User: Here is the target, a DUF371 domain-containing protein from Halopiger: MEEIIHARGHENVSAEHASTFEVTTDDYLTPAGDCILAIEADRAPADFDPDFIAACQDREATITFEIEADGHRDSVVGRGDPDLEFTNERSAVGRTSEYVDDRTIMNGAAFAAEGFDRELVEALADGAEATVTITVE

And here is the starting design, a 69-residue minibinder: GKSKLEIVQEVYLKHKKEKDPEIILKELKKRGLTVKKKPEELLDYVGTSYPLRAEKGEDLLNVDPFLKQ

Computed backbone of the complex, before any changes:
């Protein structure tokens, strides 16, 4: 099962955050937001299909976050959790920790923003259009 | 006048490359701030959209790690 988000990079994308990564519907980004990979997302967790959400609300679920921009792509694997909410209307956040809030789409991620391919991050920092694919199995 | 959220974000940005949230908490304590979350949970908040939205004047009291118990 998969959900797709279309977004774009921004000149302030750095992807240096050690524990999270994020895609947001917001239309601004400052250097302080160093987990944010893409902005102006067309969808948020609250928009996802109920069957996709239910599949993610399982500790045994494997969730993959993939992002592609300008021909560069990378992905990270994390886990589902019964406590995932998928109720936030503005942001999707993956985490290496087990913390859950209404933005969280996976926890236990293998890496955070700092682990994404640097050529991909440079494309996002150039403002490239981004496609995010979130897969649950 | 900086807000608590601005101080937390400033300390994070200064020390993030050390990759140790305990250093961030130690510095916040030196500035007189009480953090009610575990060090790992602080990293789940700083550097995300929430501090940026607070800088834009949005009211995030219910999601601020310093206000949740």
């Amino acid at each position: 099962m998969e959900e797709i988000i279309h977004a774009r990079g921004h000149e302030n994308v750095s992807a240096e955050h050690a524990s999270t990564f994020e895609v947001t519907t917001d239309d601004y980004l400052t250097p302080a937001g160093d987990c944010i990979l893409a902005i102006e997302a067309d969808r948020a967790p609250a928009d996802f299909d109920p069957d996709f959400i239910a599949a993610c609300q399982d500790r045994e679920a494997t969730i993959t976050f993939e992002i592609e921009a300008d021909g560069h792509r990378d992905s990270v694997v994390g886990r589902g959790d019964p406590d995932l909410e998928f109720t936030n209307e503005r942001s999707a956040v993956g985490r290496t920790s087990e913390y859950v809030d209404d933005r969280t789409i996976m926890n236990g991620a293998a890496f955070a923003a700092e682990g994404f391919d640097r050529e991909l991050v440079e494309a996002l920092a150039d403002g490239a259009e981004a496609t995010v694919t979130i897969t649950v199995e | 006048g900086k807000s608590k959220l601005e101080i937390v974000q400033e300390v994070y940005l200064k020390h993030k490359k050390e990759k140790d949230p305990e250093i961030i908490l130690k510095e916040l304590k030196k500035r007189g701030l009480t953090v009610k979350k575990k060090p790992e949970e602080l990293l789940d908040y700083v550097g995300t959209s929430y501090p940026l939205r607070a800088e834009k004047g949005e009211d995030l009291l219910n999601v601020d790690p310093f206000l949740k118990q």

How does it sit on the target?

Expert: Binder helices 3 and 4 form the center of the interface. Their Asp44 and Arg53 make salt bridges with target Arg95 and Asp26, respectively, while Gly47 hydrogen-bonds backbone to backbone with target Asp34 and Cys35. Binder helix 1 adds contacts to target Glu16, Ala32 and Asp34. All structures and binding effects here are computed, not measured, and may be mistaken.

User: Taking this design as the reference, what does D44V in binder helix 3 do?

Expert: It brings a large predicted loss. Asp44 pairs with target Arg95, hydrogen-bonds to Ser97 and rests against Tyr99. The mutant cannot be placed reliably, plausibly because valine offers neither charge nor side-chain hydrogen bonds to this polar patch.

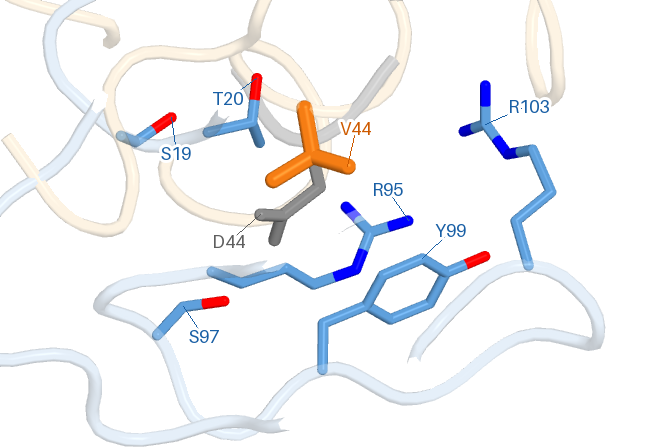
D44V is overlaid on the earlier pose, with the old side chain gray, the new one orange, and target residues including Arg95, Ser97 and Tyr99 blue. These views use one predicted model apiece and draw its polar contacts as dashes; some don't hold up in repeat predictions, and the text doesn't count them.

User: What about L43Y/T48S, in helix 3 and the following loop?

Expert: The modelled interface improves, and this mutant becomes the reference. Leu43 uses its backbone to hydrogen-bond with target His17 and Ser19. Tyr43 keeps the His17 bond, lies along the target's His17 to Ser19 loop and hydrogen-bonds to the Ala18 backbone. Ser48 only grazes the target, whereas Thr48 packs against target Cys35 and bonds to Arg103. Binder Tyr50 now bonds to that arginine, while binder Asp44 sheds some contacts. This comparison alone cannot credit either substitution.

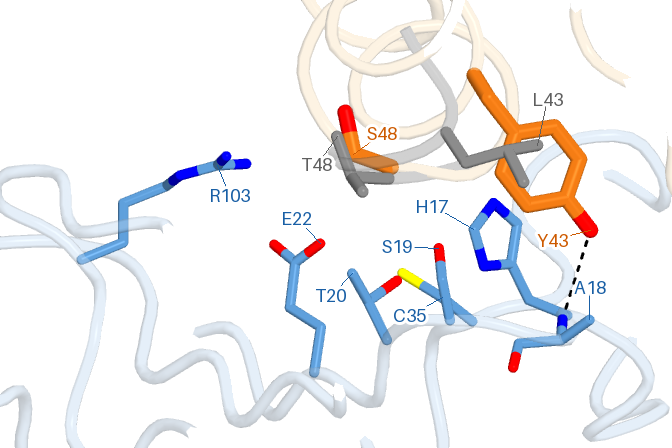
L43Y/T48S is shown with target His17, Ala18, Ser19, Cys35 and Arg103.

User: And Y50V/L52Q, in helix 4?

Expert: Computed binding goes down sharply. In the reference, Tyr50 packs and hydrogen-bonds with target Arg103, and Leu52 covers target Tyr28, Leu29 and Thr30. The mutant has no dependable pose; losing the ring, making position 52 polar, or both could be responsible.

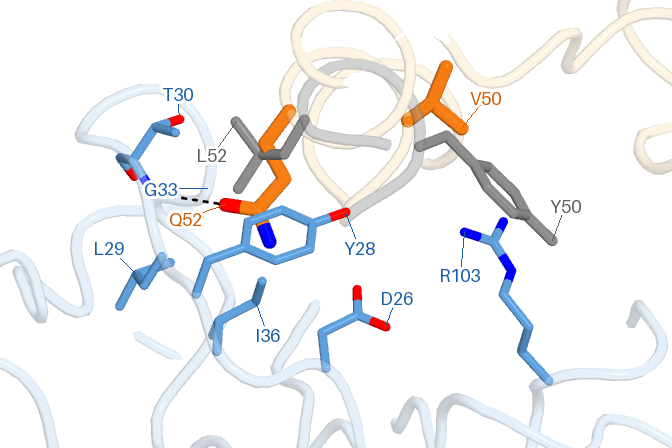
Y50V/L52Q appears beside target Tyr28, Leu29, Thr30 and Arg103.

User: How does L61E, in a binder loop, fare?

Expert: It gives a large predicted gain and joins L43Y/T48S in the reference. Neither leucine nor glutamate touches the target consistently here. Binder Lys19 gains packing against target Glu16, but the contacts do not explain so large an effect.

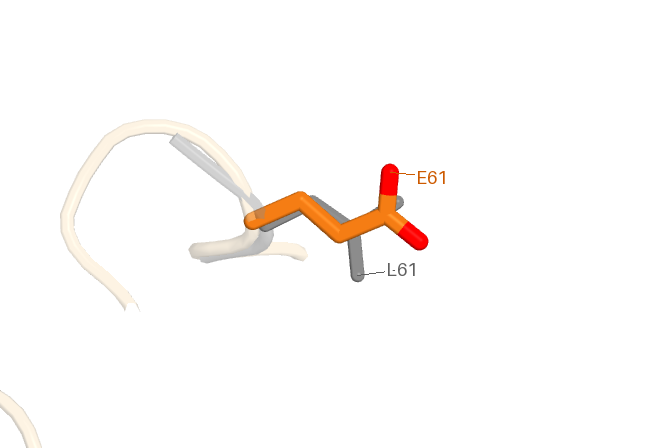
L61E is shown with no target residue near enough to draw.

User: What if Y43L restores the original leucine?

Expert: The modelled interface deteriorates greatly. The backbone bond to target His17 survives, but the packing along that loop and the bond to target Ala18 disappear. This isolates Tyr43 as valuable in the current reference.

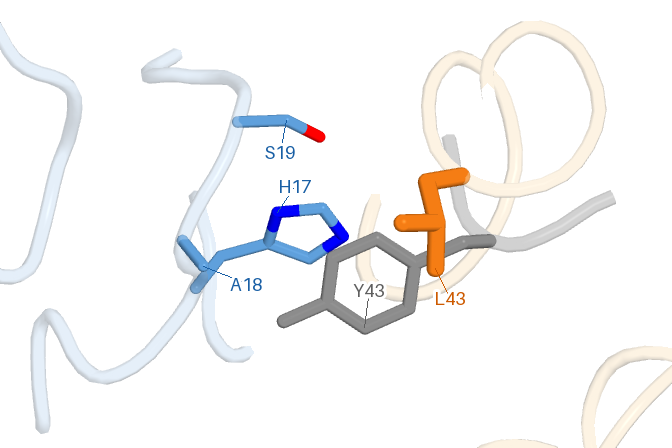
Y43L is drawn against target His17, Ala18 and Ser19.

User: What happens with R53G, in helix 4?

Expert: It is predicted to be very harmful. Arg53 pairs with target Asp26 and hydrogen-bonds to Thr24 and Ser91, which apparently outweighs lying near the target's positive Arg90. Glycine removes that side chain and may also loosen the helix. No reliable placement emerges.

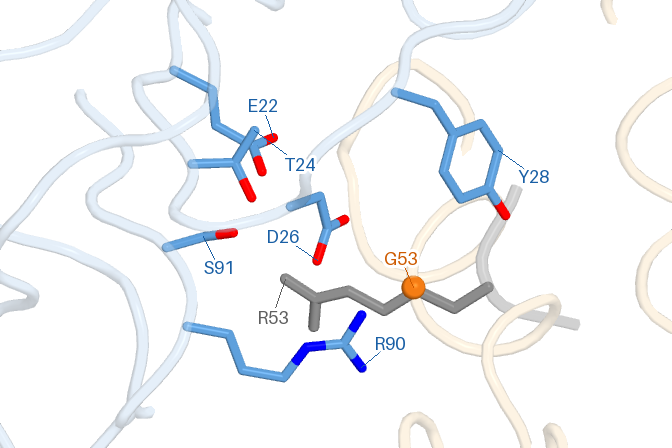
R53G is shown among target Thr24, Asp26, Arg90 and Ser91.

User: How about L13F/K17R, in helix 1?

Expert: The pair produces a large predicted loss. Leu13 sits against target Pro31 and Ala32, whereas Phe13 meets Ala32 and Asp34. Arg17 retains lysine's salt bridge to target Glu16, but binder Tyr12 and Lys19 lose contacts. The bulkier ring may shift the helix, though the two effects are not separated here.

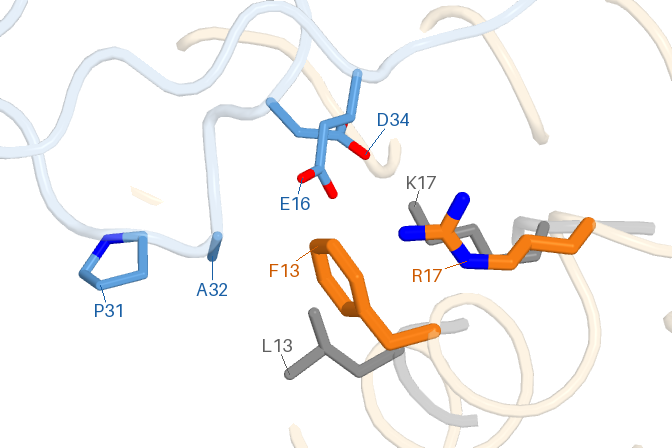
L13F/K17R appears near target Glu16, Pro31, Ala32 and Asp34, with the old binder overlaid on the new pose.

User: And Y12F/K16R, in the same helix?

Expert: Computed binding falls steeply. Tyr12 hydrogen-bonds to target Asp34, and Lys16 pairs with target Glu16. Phenylalanine lacks the hydroxyl and arginine reshapes the charged tip, so either might matter. The mutant's pose is too uncertain to tell.

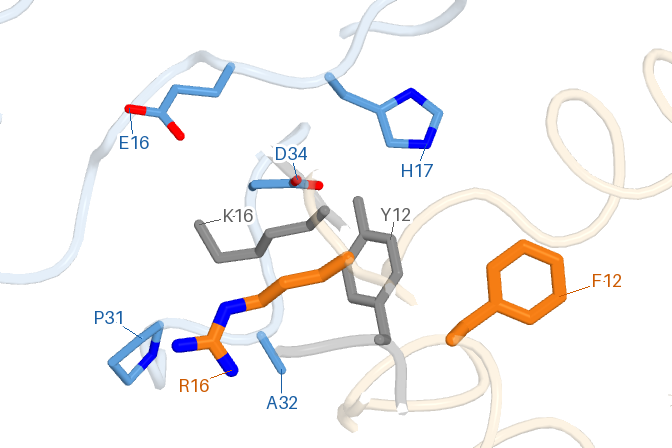
Y12F/K16R is shown with target Glu16, Ala32 and Asp34.

User: What does G47Y/R53L do, across helices 3 and 4?

Expert: The modelled interface deteriorates severely, leaving no trustworthy pose. Gly47 lies against the backbone of target Asp34 and Cys35, where tyrosine may not fit, and leucine cannot reproduce Arg53's polar bonds. Since removing Arg53 is already costly alone, the harm from Tyr47 is unproven.

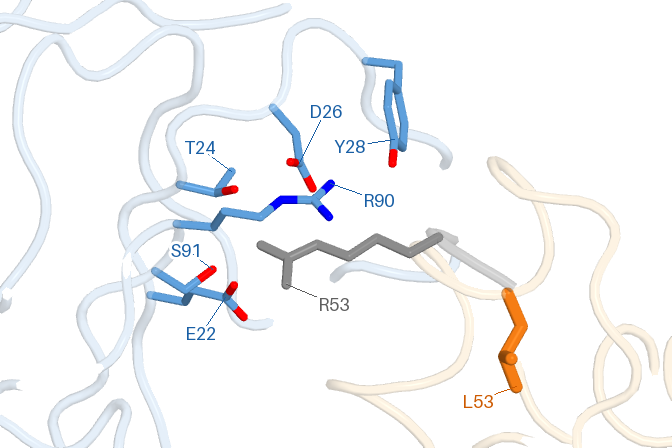
R53L is overlaid on the earlier pose beside target Thr24, Asp26, Arg90 and Ser91.

User: What about K16R by itself?

Expert: It is predicted to be strongly harmful. Arg16 keeps the salt bridge to target Glu16, adds one to Asp34 and bonds to the Pro31 backbone. However, binder Lys19 loses its packing on target Glu16, and binder Asp44 now lies near the like-charged target Asp101. Those changes may offset the new bonds, but the local contacts do not explain the loss.

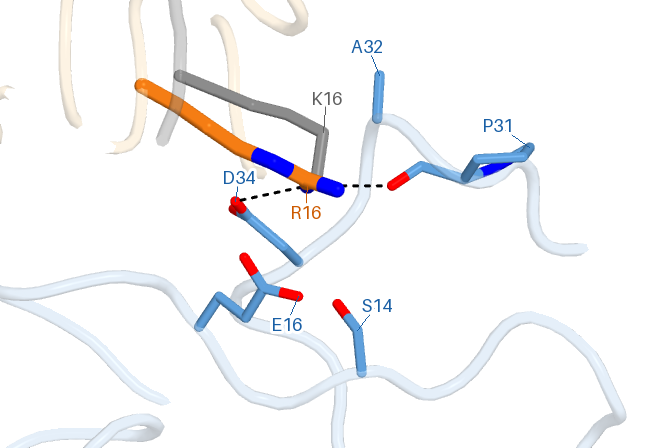
K16R is drawn with target Glu16, Pro31 and Asp34.

User: How does L52F, in helix 4, compare with the reference?

Expert: It shows a large predicted loss. Leucine fits against the target's Tyr28 to Thr30 loop, while the mutant finds no convincing position. Phenylalanine is also hydrophobic, so size or shape is the likely problem.

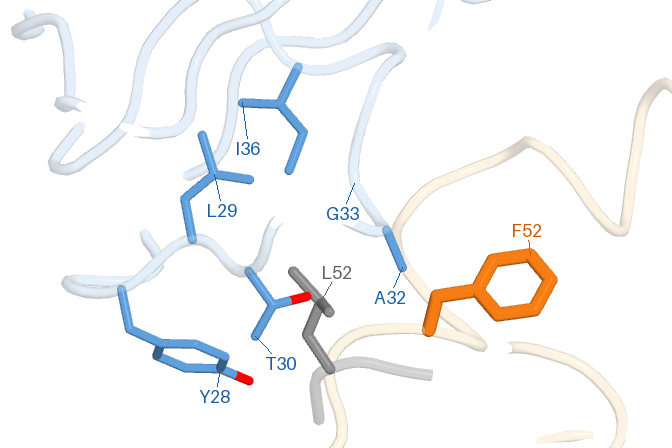
L52F appears beside target Tyr28, Leu29 and Thr30.

User: And Y43Q, in helix 3?

Expert: Computed binding goes far down. Gln43 retains only the backbone bond to target His17. A flexible polar side chain apparently cannot replace a ring lying along that loop.

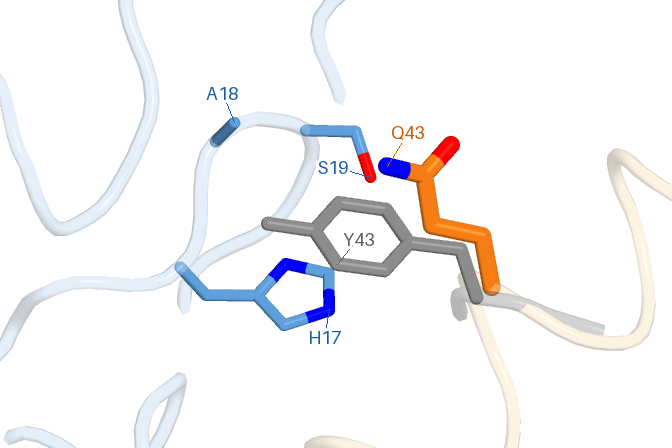
Y43Q is shown with target His17, Ala18 and Ser19.

User: What about Y43F?

Expert: The predicted loss is again large. Phe43 preserves the packing against target His17, Ala18 and Ser19, but cannot hydrogen-bond to the Ala18 backbone, and binder helix 1 rearranges its contacts. This suggests that the ring needs its hydroxyl.

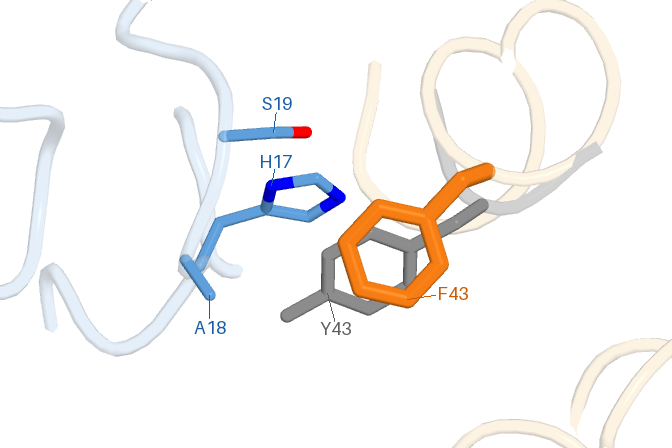
Y43F is drawn beside target His17, Ala18 and Ser19.

User: What does K17R do alone?

Expert: The modelled interface deteriorates, though less than with L13F/K17R. Lys17 pairs with target Glu16, whereas Arg17 here holds no lasting target contact. Arginine does make that bridge in the double mutant, so it may simply form it less reliably.

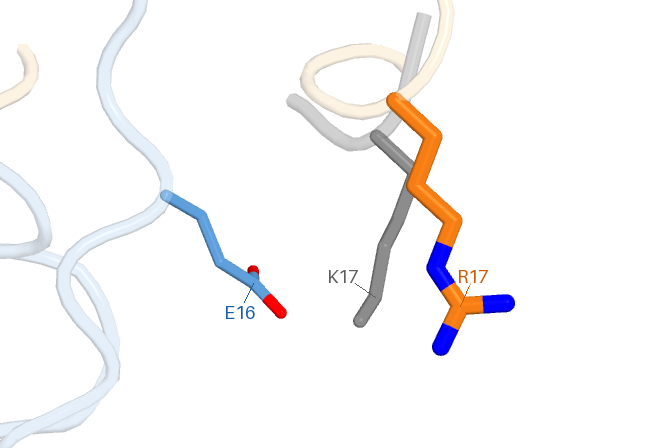
K17R is shown with target Glu16.

User: How about L52N, in helix 4?

Expert: Computed binding drops substantially. Asn52 still touches target Tyr28 and Thr30 and adds a hydrogen bond to Thr30, but loses Leu29. Binder Tyr12 and Lys19 also give up contacts. The new bond seems a poor trade for leucine's nonpolar fit.

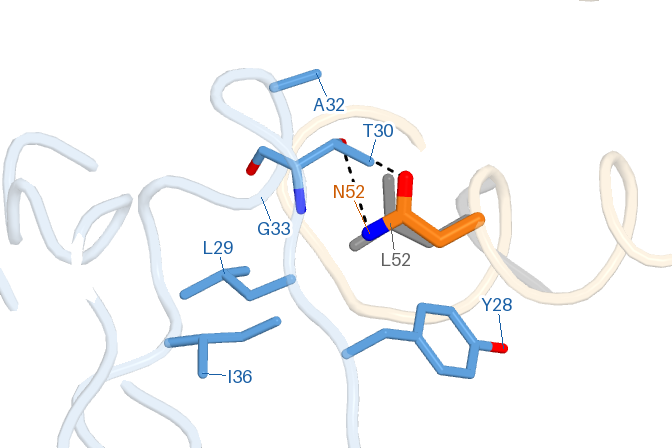
L52N appears against target Tyr28, Leu29 and Thr30.

User: And S48I, in the loop between helices 3 and 4?

Expert: This substitution is predicted to be very harmful. Ser48 lightly brushes target Glu22, Gly33, Cys35, Ile36 and Arg103. The mutant cannot be positioned with confidence, perhaps because isoleucine is too bulky and nonpolar for this partly charged spot.

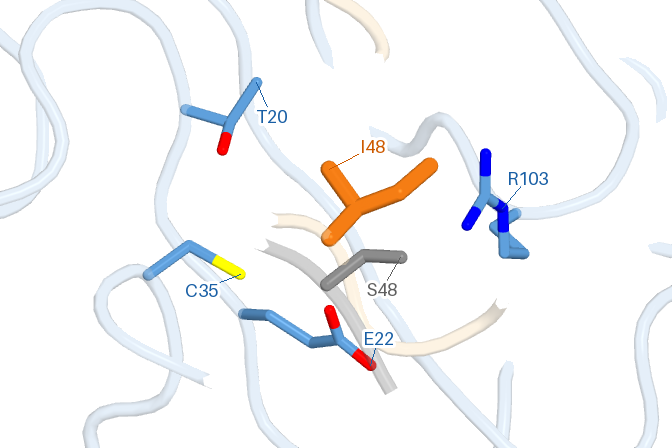
S48I is shown among target Thr20, Glu22, Cys35 and Arg103.

User: Which design is best overall?

Expert: L43Y/T48S/L61E, which has a confidently modelled interface and a large predicted gain over the start. Its sequence is: GKSKLEIVQEVYLKHKKEKDPEIILKELKKRGLTVKKKPEELYDYVGSSYPLRAEKGEDLENVDPFLKQ

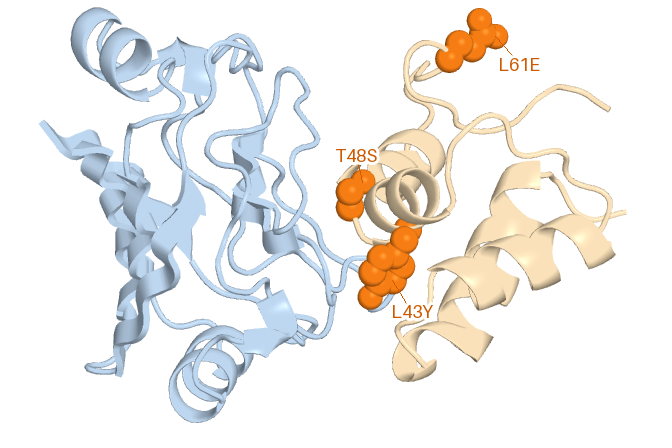
The whole complex shows the target in pale blue, the binder in pale orange and the L43Y/T48S/L61E side chains as orange spheres.

User: What does this target want from a binder?

Expert: The predictions favor tyrosine at binder position 43, offering both ring and hydroxyl to the target's His17 to Ser19 loop, and leucine at 52, fitting its Tyr28 to Thr30 loop. They favor complementary charges: Asp44 facing target Arg95 and Arg103, Arg53 facing target Asp26, and lysines at 16 and 17 facing target Glu16. Binder position 48 appears to suit a small polar residue, and glutamate is preferred to leucine at 61 for reasons the contacts leave open.

Binder Tyr12, Leu13, Gly47 and Tyr50 also line the interface, though their substitutions come only in pairs. Binder Ser49 bonds to target Glu22 and Ser91 but is untested.

The predictions argue against removing the charges at 44 and 53, adding hydrophobic bulk at 48 or 52, and putting a polar amide at 52. Even conservative swaps, tyrosine to phenylalanine at 43 or lysine to arginine at 16 or 17, are expected to weaken binding.